The target, shikimate kinase from Actinomycetota: MSGHAAVLVTGMSGVGKSTTLCGLAKRGYVTVDTDDGDWIEVVDGEPLWREPLIDALLSQRRDAPLFVQGTVANQWRFYDRFDAVVLLTAPTDVVLDRLRLRTNNPFGKSADERARILADIAEVEPLLRQSATHEIDTTRPLPEVIDVLVGIAETAV

The starting design, a 68-residue minibinder: MSEPQKRFDELFDEFMKALVEFYKKILELRKEYGMDKELEEVKKKYREARRALFNIFFAAYGMIKKAE

Backbone model:
């Protein structure tokens, strides 16, 4: 049995999950970004965690806190395996602006993409919020967001 | 894993398996009658139904965790 927490860092695209996880990694914490590598299988158009891989990851004995980043339709199946589920949020205008800079799009297509993004947030973010143990606003300075996450990990076990 | 998590996993697996089997049978029937255009709309609706099933279970599980 591990004496160190497994923490899920979740949230909608554009809230700052990757930036936050990168900041944790720079401080020397163990991180897994499930959007990278082989963690995701797309089944009928839906990105899903490859459940045996996630199970194996969470079954390993740990000598330090583990921070896992992801937002997939089947993540609820693993919520008992995380000591904390932390929802990252930002105001929708901030999310849209962050995603616009990522895509570097002119207007036209951006309007359709913005509508799709807003619909996804309206559909999914309430589900994430309902089941989260903690919520952090990512408009706060990154070091403060990371400090809160570390504090959550230290007190969760 | 907790008892509620195990029960929800089992129920989800049962419903998803049934949905996939139903969809496969519909695809076979429509291909037999050469209705490829309508087949693409059925595929779209199946994806929407599948997503809705994931969301129903996500919501239902969250309500149980909140009640604990």
């Amino acid at each position: 049995m591990s004496g160190h927490a497994a923490v899920l860092v979740t949230g909608m695209s554009g809230v700052g999950k990757s930036t936050t996880l990168c900041g944790l990694a720079k401080r020397g914490y163990v991180t897994v970004d499930t959007d990278d590598g082989d963690w995701i299988e797309v089944v009928d158009g839906e990105p899903l965690w490859r459940e045996p891989l996630i199970d194996a990851l969470l079954s390993q004995r740990r000598d330090a806190p583990l921070f896992v980043q992801g937002t997939v339709a089947n993540q609820w199946r693993f919520y008992d395996r995380f000591d904390a589920v932390v929802l990252l949020t930002a105001p929708t205008d901030v999310v849209l602006d962050r995603l616009r800079l990522r895509t570097n799009n002119p207007f036209g297509k951006s309007a359709d993409e913005r509508a799709r993004i807003l619909a996804d947030i309206a559909e999914v973010e309430p589900l994430l919020r309902q089941s989260a143990t903690h919520e952090i606003d990512t408009t706060r300075p990154l070091p403060e967001v990371i400090d809160v996450l570390v504090g959550i990990a230290e007190t969760a076990v | 894993m907790s008892e509620p998590q195990k029960r929800f996993d089992e129920l989800f697996d049962e419903f998803m398996k049934a949905l996939v089997e139903f969809y496969k049978k519909i695809l076979e029937l429509r291909k037999e009658y050469g209705m490829d255009k309508e087949l693409e709309e059925v595929k779209k609706k199946y994806r929407e139904a599948r997503r809705a099933l994931f969301n129903i279970f996500f919501a239902a599980y969250g309500m149980i965790k909140k009640a604990e």

The site centres on the target's Trp76, beside a largely hydrophobic patch that includes Ala73, Tyr79, Leu127 and Leu128. Around it lie the target's charged Asp44, Glu46, Arg77, Asp80 and Glu123. The binder's first helix faces Trp76 and Arg77, while its second runs from the Asp44 loop across the patch to Asp80. All structures and binding effects here are computed predictions, not measurements. Each step mutates the incumbent, the best design so far, and is compared with it.

## Step 1: F12D+D13Y

F12D+D13Y likely makes a poorer binder than the starting design. In the first helix, Phe12 rests against the target's Trp76 and Arg77, and Asp13 forms a salt bridge with Arg77. The variant has no reliable pose, but exchanging the aromatic and acidic positions plausibly spoils both interactions.

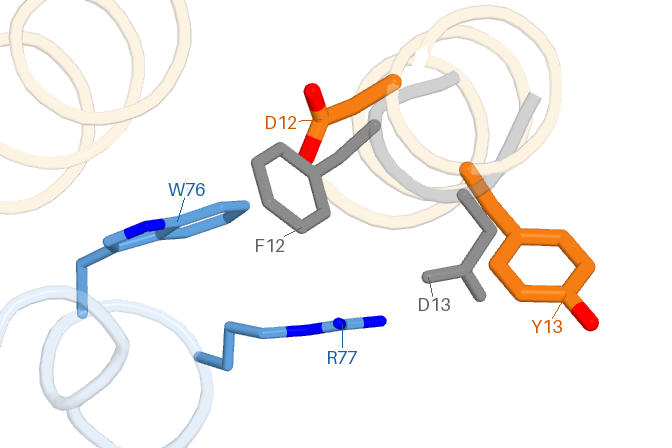
F12D+D13Y laid onto the earlier pose near target Trp76 and Arg77, with old side chains gray, new ones orange and target residues blue. The close-ups each come from a single predicted structure, whose polar contacts are dashed; the text counts only contacts that most of the models share.

## Step 2: F58W

Following F58W, the binder is predicted to bind more strongly. Phe58, in the second helix, already touches the target's Gln75, Trp76, Tyr79, Leu127 and Leu128. Tryptophan extends that reach to Val72, Ala73 and Val124 and hydrogen bonds to Tyr79. The larger indole seems to fill the patch better, and it offers a donor that phenylalanine lacks. F58W is carried forward.

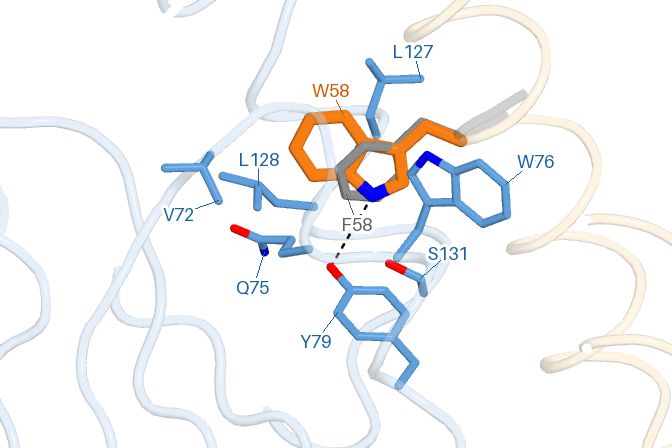
F58W among target Val72, Gln75, Trp76, Tyr79, Leu127 and Leu128.

## Step 3: F8L+D9H

The predicted binding call for F8L+D9H is a large loss. The binder's Phe8 lies against target Trp76, and its Asp9 pairs with target Arg77. The mutations remove an aromatic ring and a negative charge together, but without a dependable pose, the contacts cannot explain the size of the drop.

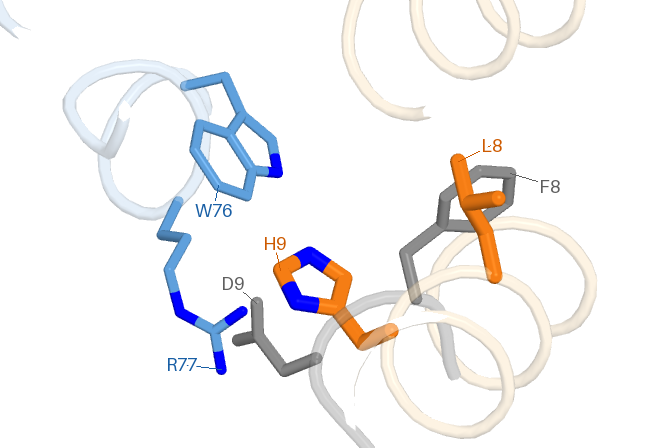
F8L+D9H beside target Trp76 and Arg77.

## Step 4: W58I+G62Q

W58I+G62Q likely gives a far poorer binder than the incumbent. The binder's Trp58 fills the hydrophobic patch, while Gly62, a turn further along, only grazes the target's Gln130 and Ser131. The variant cannot be placed with confidence. Isoleucine probably leaves much of the indole's space empty, and glutamine may crowd the edge of the site.

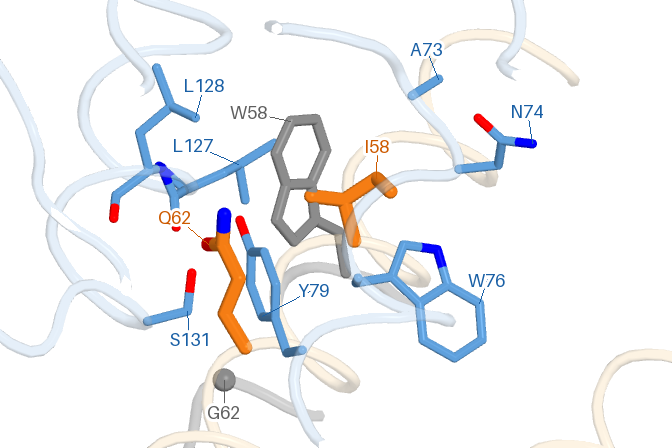
W58I+G62Q overlaid on the earlier pose, with target Ala73, Trp76, Tyr79, Leu127 and Ser131.

## Step 5: Q5A+D13S

Following Q5A+D13S, modelled binding is much weaker. The binder's Gln5 hydrogen bonds to the backbone of target Arg77, and its Asp13 pairs with the same arginine's side chain. Alanine cannot make that hydrogen bond and serine has no charge, so the first helix may lose its grip, though no trustworthy pose confirms this.

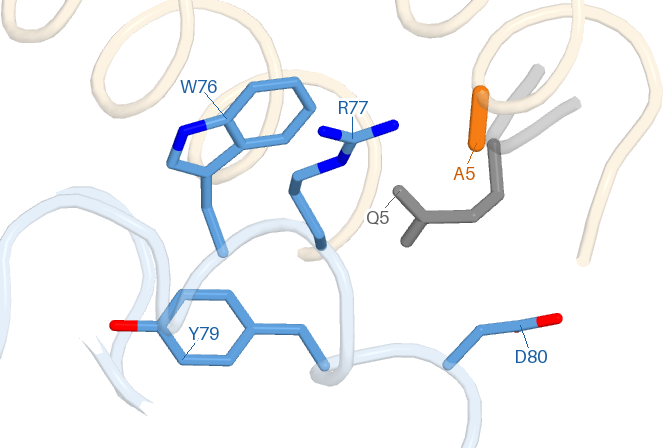
Q5A on the earlier pose, near target Trp76, Arg77, Tyr79 and Asp80.

## Step 6: R50K+G62D

The computed call for R50K+G62D is a large loss. The binder's Arg50 hydrogen bonds to the backbone of target Val43 and forms a salt bridge with Asp44. Lysine keeps the charge but lacks arginine's broad array of donors, while Asp62 adds an acid facing an already acidic site. Either could hurt, and the pose is too uncertain to separate them.

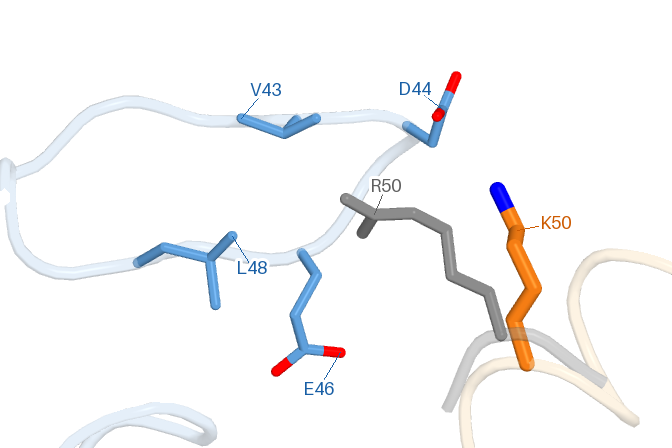
R50K superposed on the earlier pose, beside target Val43, Asp44, Glu46 and Leu48.

## Step 7: Y61I+G62Y

With Y61I+G62Y, this is likely a far poorer binder. The binder's Tyr61 leans on the target's Trp76 and Tyr79, whereas Gly62 hardly reaches the surface. No convincing pose emerges. Moving the ring along by one residue turns it roughly 100 degrees around the helix, presumably away from its aromatic partners.

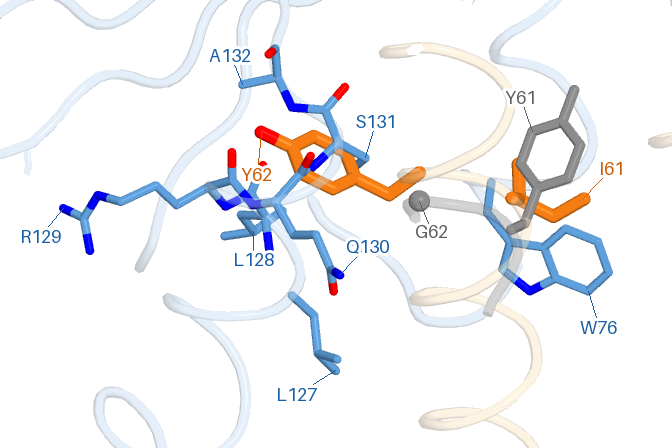
Y61I+G62Y on the earlier pose, with target Trp76 and the stretch from Leu127 to Ala132.

## Step 8: W58S

Following W58S, the binder is expected to bind much more weakly. This mutation isolates position 58: serine is too small and polar to replace an indole spanning the target's Trp76, Val124, Leu127 and Leu128. The variant has no settled pose, which fits a role for Trp58 as an anchor.

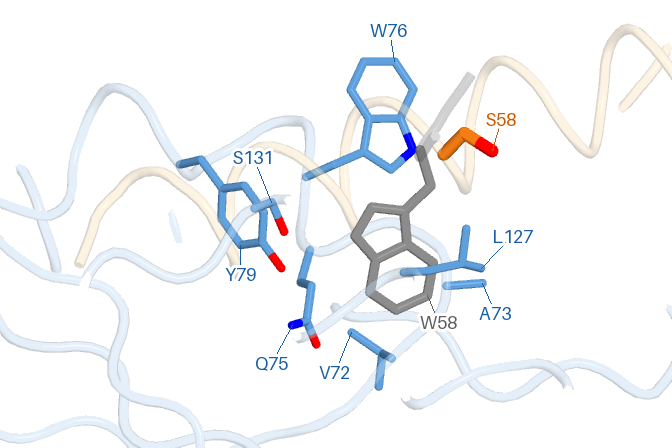
W58S laid onto the earlier pose, among target Val72, Ala73, Trp76, Tyr79 and Leu127.

## Step 9: F8L+F57G

The predicted call for F8L+F57G is a large gain. Both binder phenylalanines contact target Trp76 beforehand. Afterwards, Leu8 still does, while Gly57 only brushes it. Elsewhere, the backbone of binder Phe54 gains a hydrogen bond to Trp76, and target Ser131 picks up a hydrogen bond from Trp58 and packing from Tyr61.

Less bulk around Trp76 may let the second helix settle closer. F8L also appears in the unsuccessful step 3, so context seems to matter, and neither mutation is tested alone. Both are carried forward.

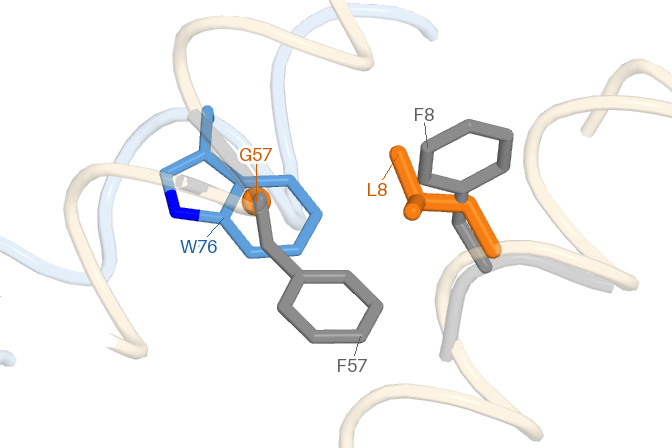
F8L+F57G around target Trp76.

## Step 10: R50P

R50P likely makes a far poorer binder than the new incumbent. It removes the side chain that holds the target's Val43 and Asp44, and leaves no credible pose. Proline also lacks the backbone NH that a helix needs, so it may distort the second helix.

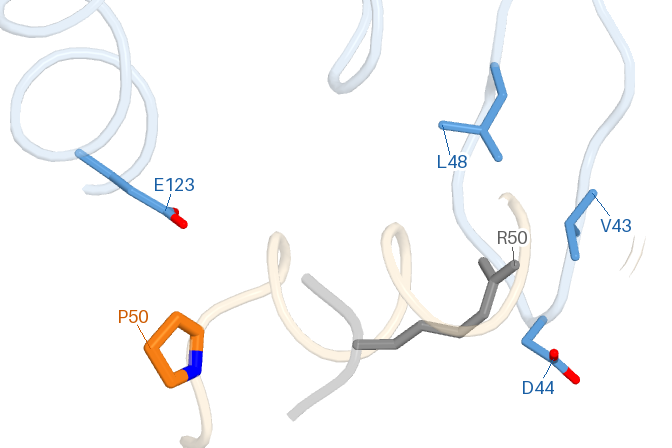
R50P overlaid on the earlier pose, near target Val43, Asp44, Leu48 and Glu123.

## Step 11: L8P+F12L

Following L8P+F12L, predicted binding is much weaker. The binder's Leu8 and Phe12 both cover target Trp76, with Phe12 also reaching Arg77. The variant's placement is uncertain, but proline could disrupt the first helix, and leucine offers less flat surface than phenylalanine.

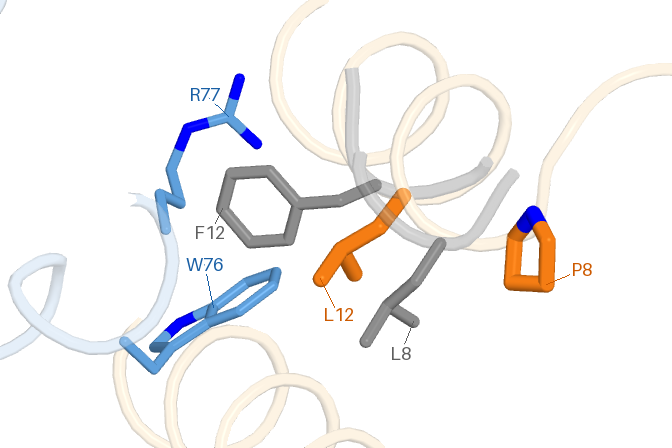
L8P+F12L next to target Trp76 and Arg77.

## Step 12: R50H+G57A

The modelled call for R50H+G57A is a loss. His50 still touches the target's Val43 and Asp44, but without arginine's hydrogen bond or salt bridge. Ala57 now presses on target Trp76, and the backbone hydrogen bond from binder Phe54 to that residue disappears. Even a methyl group may hold the helix away, although the mutations are not separated. A new hydrogen bond from binder Tyr46 to target Asp44 apparently does not compensate.

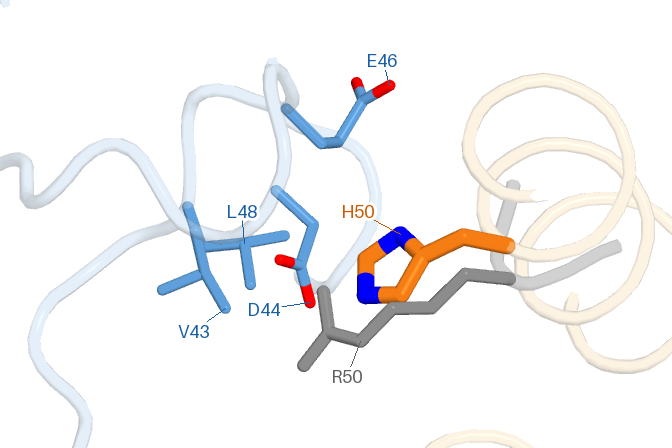
R50H facing target Val43, Asp44, Glu46 and Leu48.

## Step 13: M1Y

M1Y likely leaves the binder on par with the incumbent. Met1, in the terminal loop, skims the target's Arg77 and Asp80, while Tyr1 lies against target Arg81 and hydrogen bonds to it. Contacts at a flexible terminus may be worth little, and the mutation is not kept.

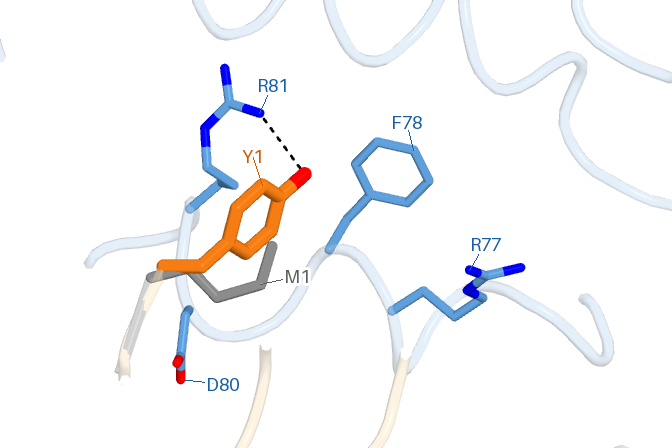
M1Y near target Arg77, Phe78, Asp80 and Arg81.

## Step 14: F54L+K65H

Following F54L+K65H, the binder is predicted to bind more weakly. Its Phe54 spans the target's Leu48, Ala73 and Asn74, whereas Leu54 keeps only Ala73 and the backbone hydrogen bond to Trp76. His65 replaces lysine's salt bridge to target Asp80 with a hydrogen bond, and binder Arg50 loses its bond to the target's Val43 backbone. Thinner packing and weaker charge pairing could both contribute.

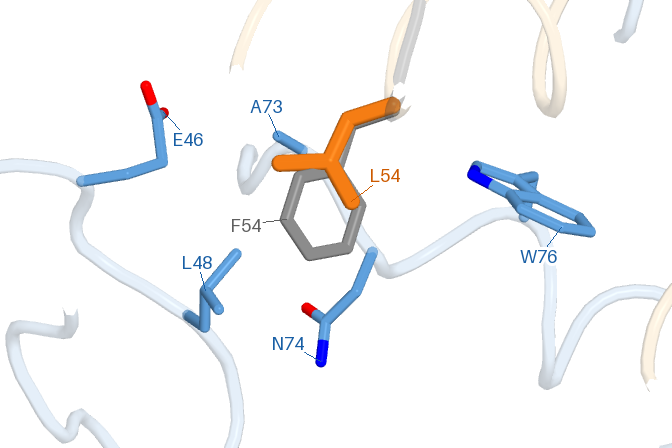
F54L with target Glu46, Leu48, Ala73, Asn74 and Trp76.

## Step 15: F12D+W58Q

The computed call for F12D+W58Q is a large loss. Each binder helix gives up an aromatic contact with target Trp76 in exchange for a polar side chain that is costly to bury. No reliable pose results, in line with the other substitutions of Phe12 and Trp58.

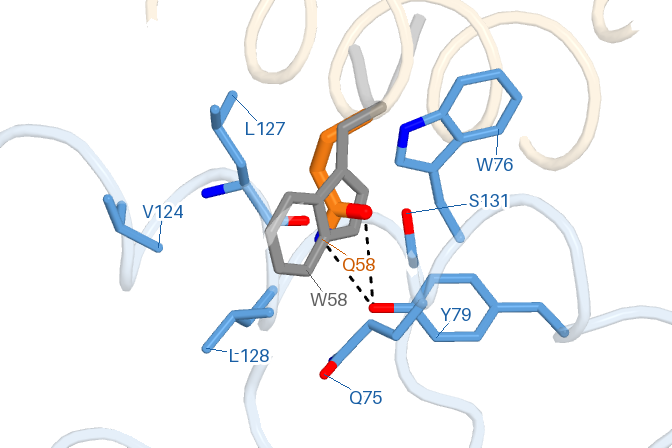
W58Q among target Trp76, Tyr79, Val124, Leu127, Leu128 and Ser131.

## Step 16: L8M+N55M

L8M+N55M is likely on par with the incumbent. Met8 touches target Trp76 as leucine does. Met55 gives up asparagine's hydrogen bond to target Glu123, keeps Leu127 and adds Ala73. Extra packing may offset the lost polar contact, and the incumbent stays.

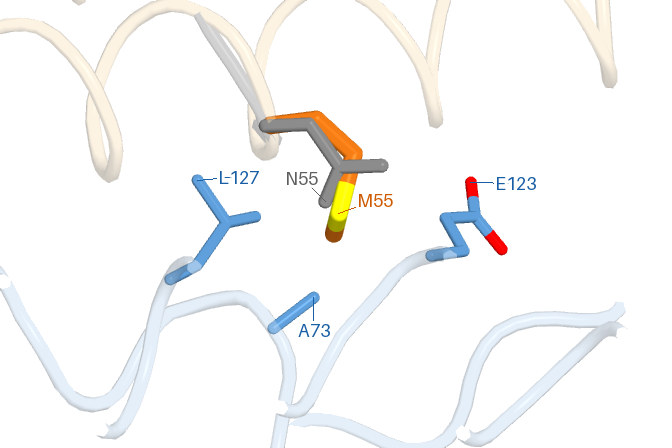
N55M beside target Ala73, Glu123 and Leu127.

## Step 17: Q5V+D9H

Following Q5V+D9H, the binder is expected to bind more strongly. Val5 loses glutamine's hydrogen bonds to the target backbone at Trp76 and Arg77, and His9 rests against Arg77 where aspartate forms a salt bridge. Binder Tyr61 gains packing on target Asp80, but Ser2 loses its hydrogen bonds there, and Arg50 loses its salt bridge to target Asp44.

These contacts do not readily explain the gain. Notably, Leu8 and His9, the pair from step 3, are tolerated alongside Val5 and Gly57. Both mutations are carried forward.

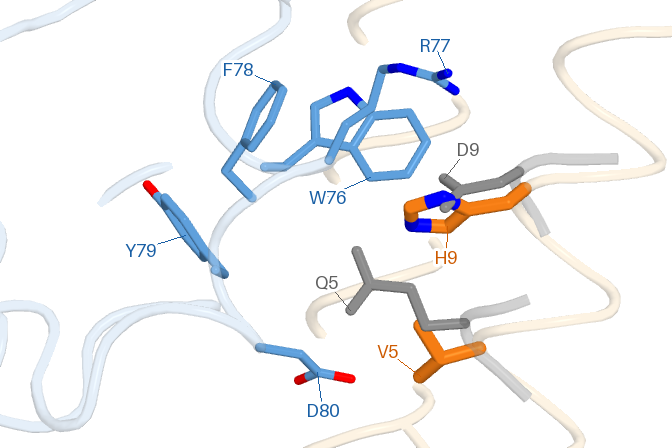
Q5V+D9H along the target stretch from Trp76 to Asp80.

## Step 18: F54Y+G57L

The predicted call for F54Y+G57L is a large loss. The binder's Phe54 fits against the target's Leu48, Ala73 and Asn74, while Gly57 leaves room for Trp76. A hydroxyl may not fit the first spot, and leucine may crowd the second, though there is no firm pose to check.

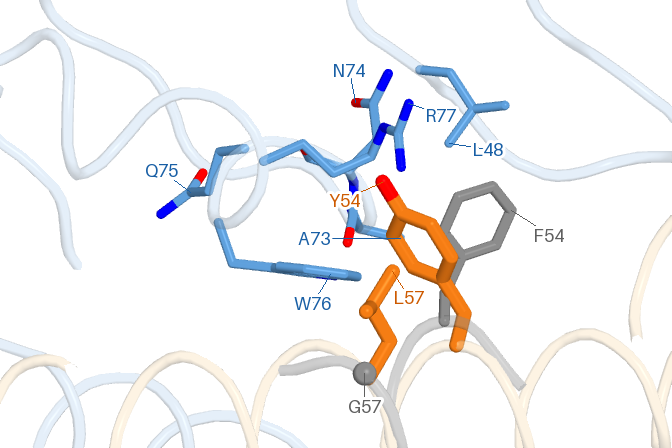
F54Y+G57L on the earlier pose, with target Leu48, Ala73, Asn74 and Trp76.

## Step 19: S2E+R50V

S2E+R50V likely gives a poorer binder than the incumbent. Binder position 2 makes only glancing contact with target Asp80 either way. Val50 loses arginine's packing and hydrogen bond at target Val43 and scarcely reaches Asp44, although binder Tyr46 gains a hydrogen bond there. The shorter side chain at 50 is a plausible cause, but it is not isolated.

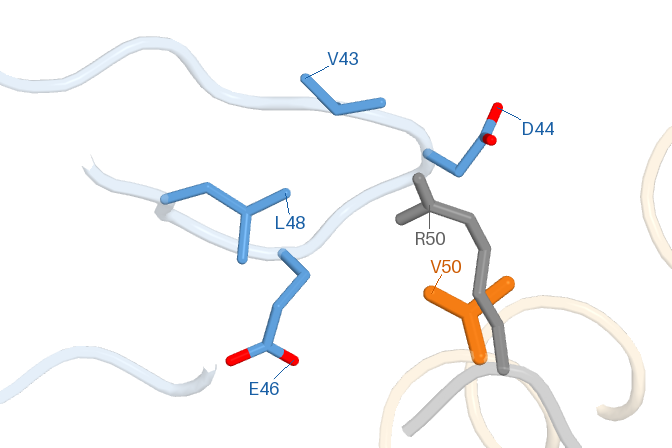
R50V opposite target Val43, Asp44, Glu46 and Leu48.

## The best design and what the target wants

The best design overall: MSEPVKRLHELFDEFMKALVEFYKKILELRKEYGMDKELEEVKKKYREARRALFNIGWAAYGMIKKAE

It carries Q5V+F8L+D9H+F57G+F58W, has a confidently modelled interface, and is predicted to bind far better than the start.

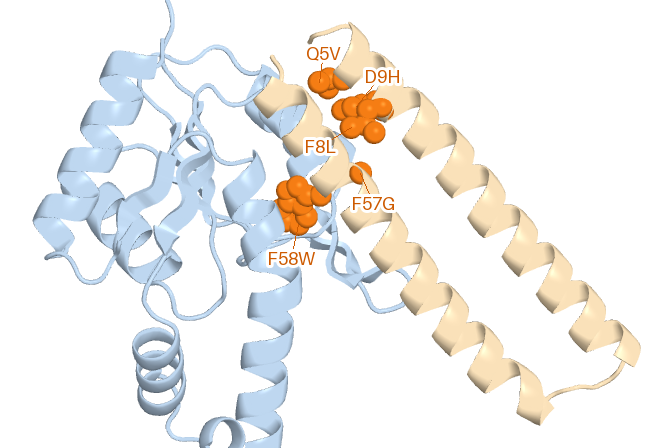
The final complex, with the target pale blue, the binder pale orange and side chains that differ from the start as orange spheres.

The predictions favor an aromatic core around the target's Trp76. The clearest preference is tryptophan at binder position 58, filling the patch between target Ala73 and Leu128. The binder's Phe12, Phe54 and Tyr61 also look worth keeping, though that evidence comes from paired mutations. More bulk is not always favored: Leu8 with Gly57 does far better than phenylalanine at both positions.

At the rim, the predictions favor arginine at binder position 50, long enough to hydrogen bond to the target's Val43 backbone. The best design also pairs its Asp13 with target Arg77, Arg51 with target Glu46 and Glu123, and Lys65 with target Asp80. Val5 and His9 are favored together in this background, while positions 1 and 55 appear more forgiving.

The things to avoid, by these predictions, are proline within either helix, smaller side chains at 58, polar replacements for the core aromatics, and renewed bulk at 57.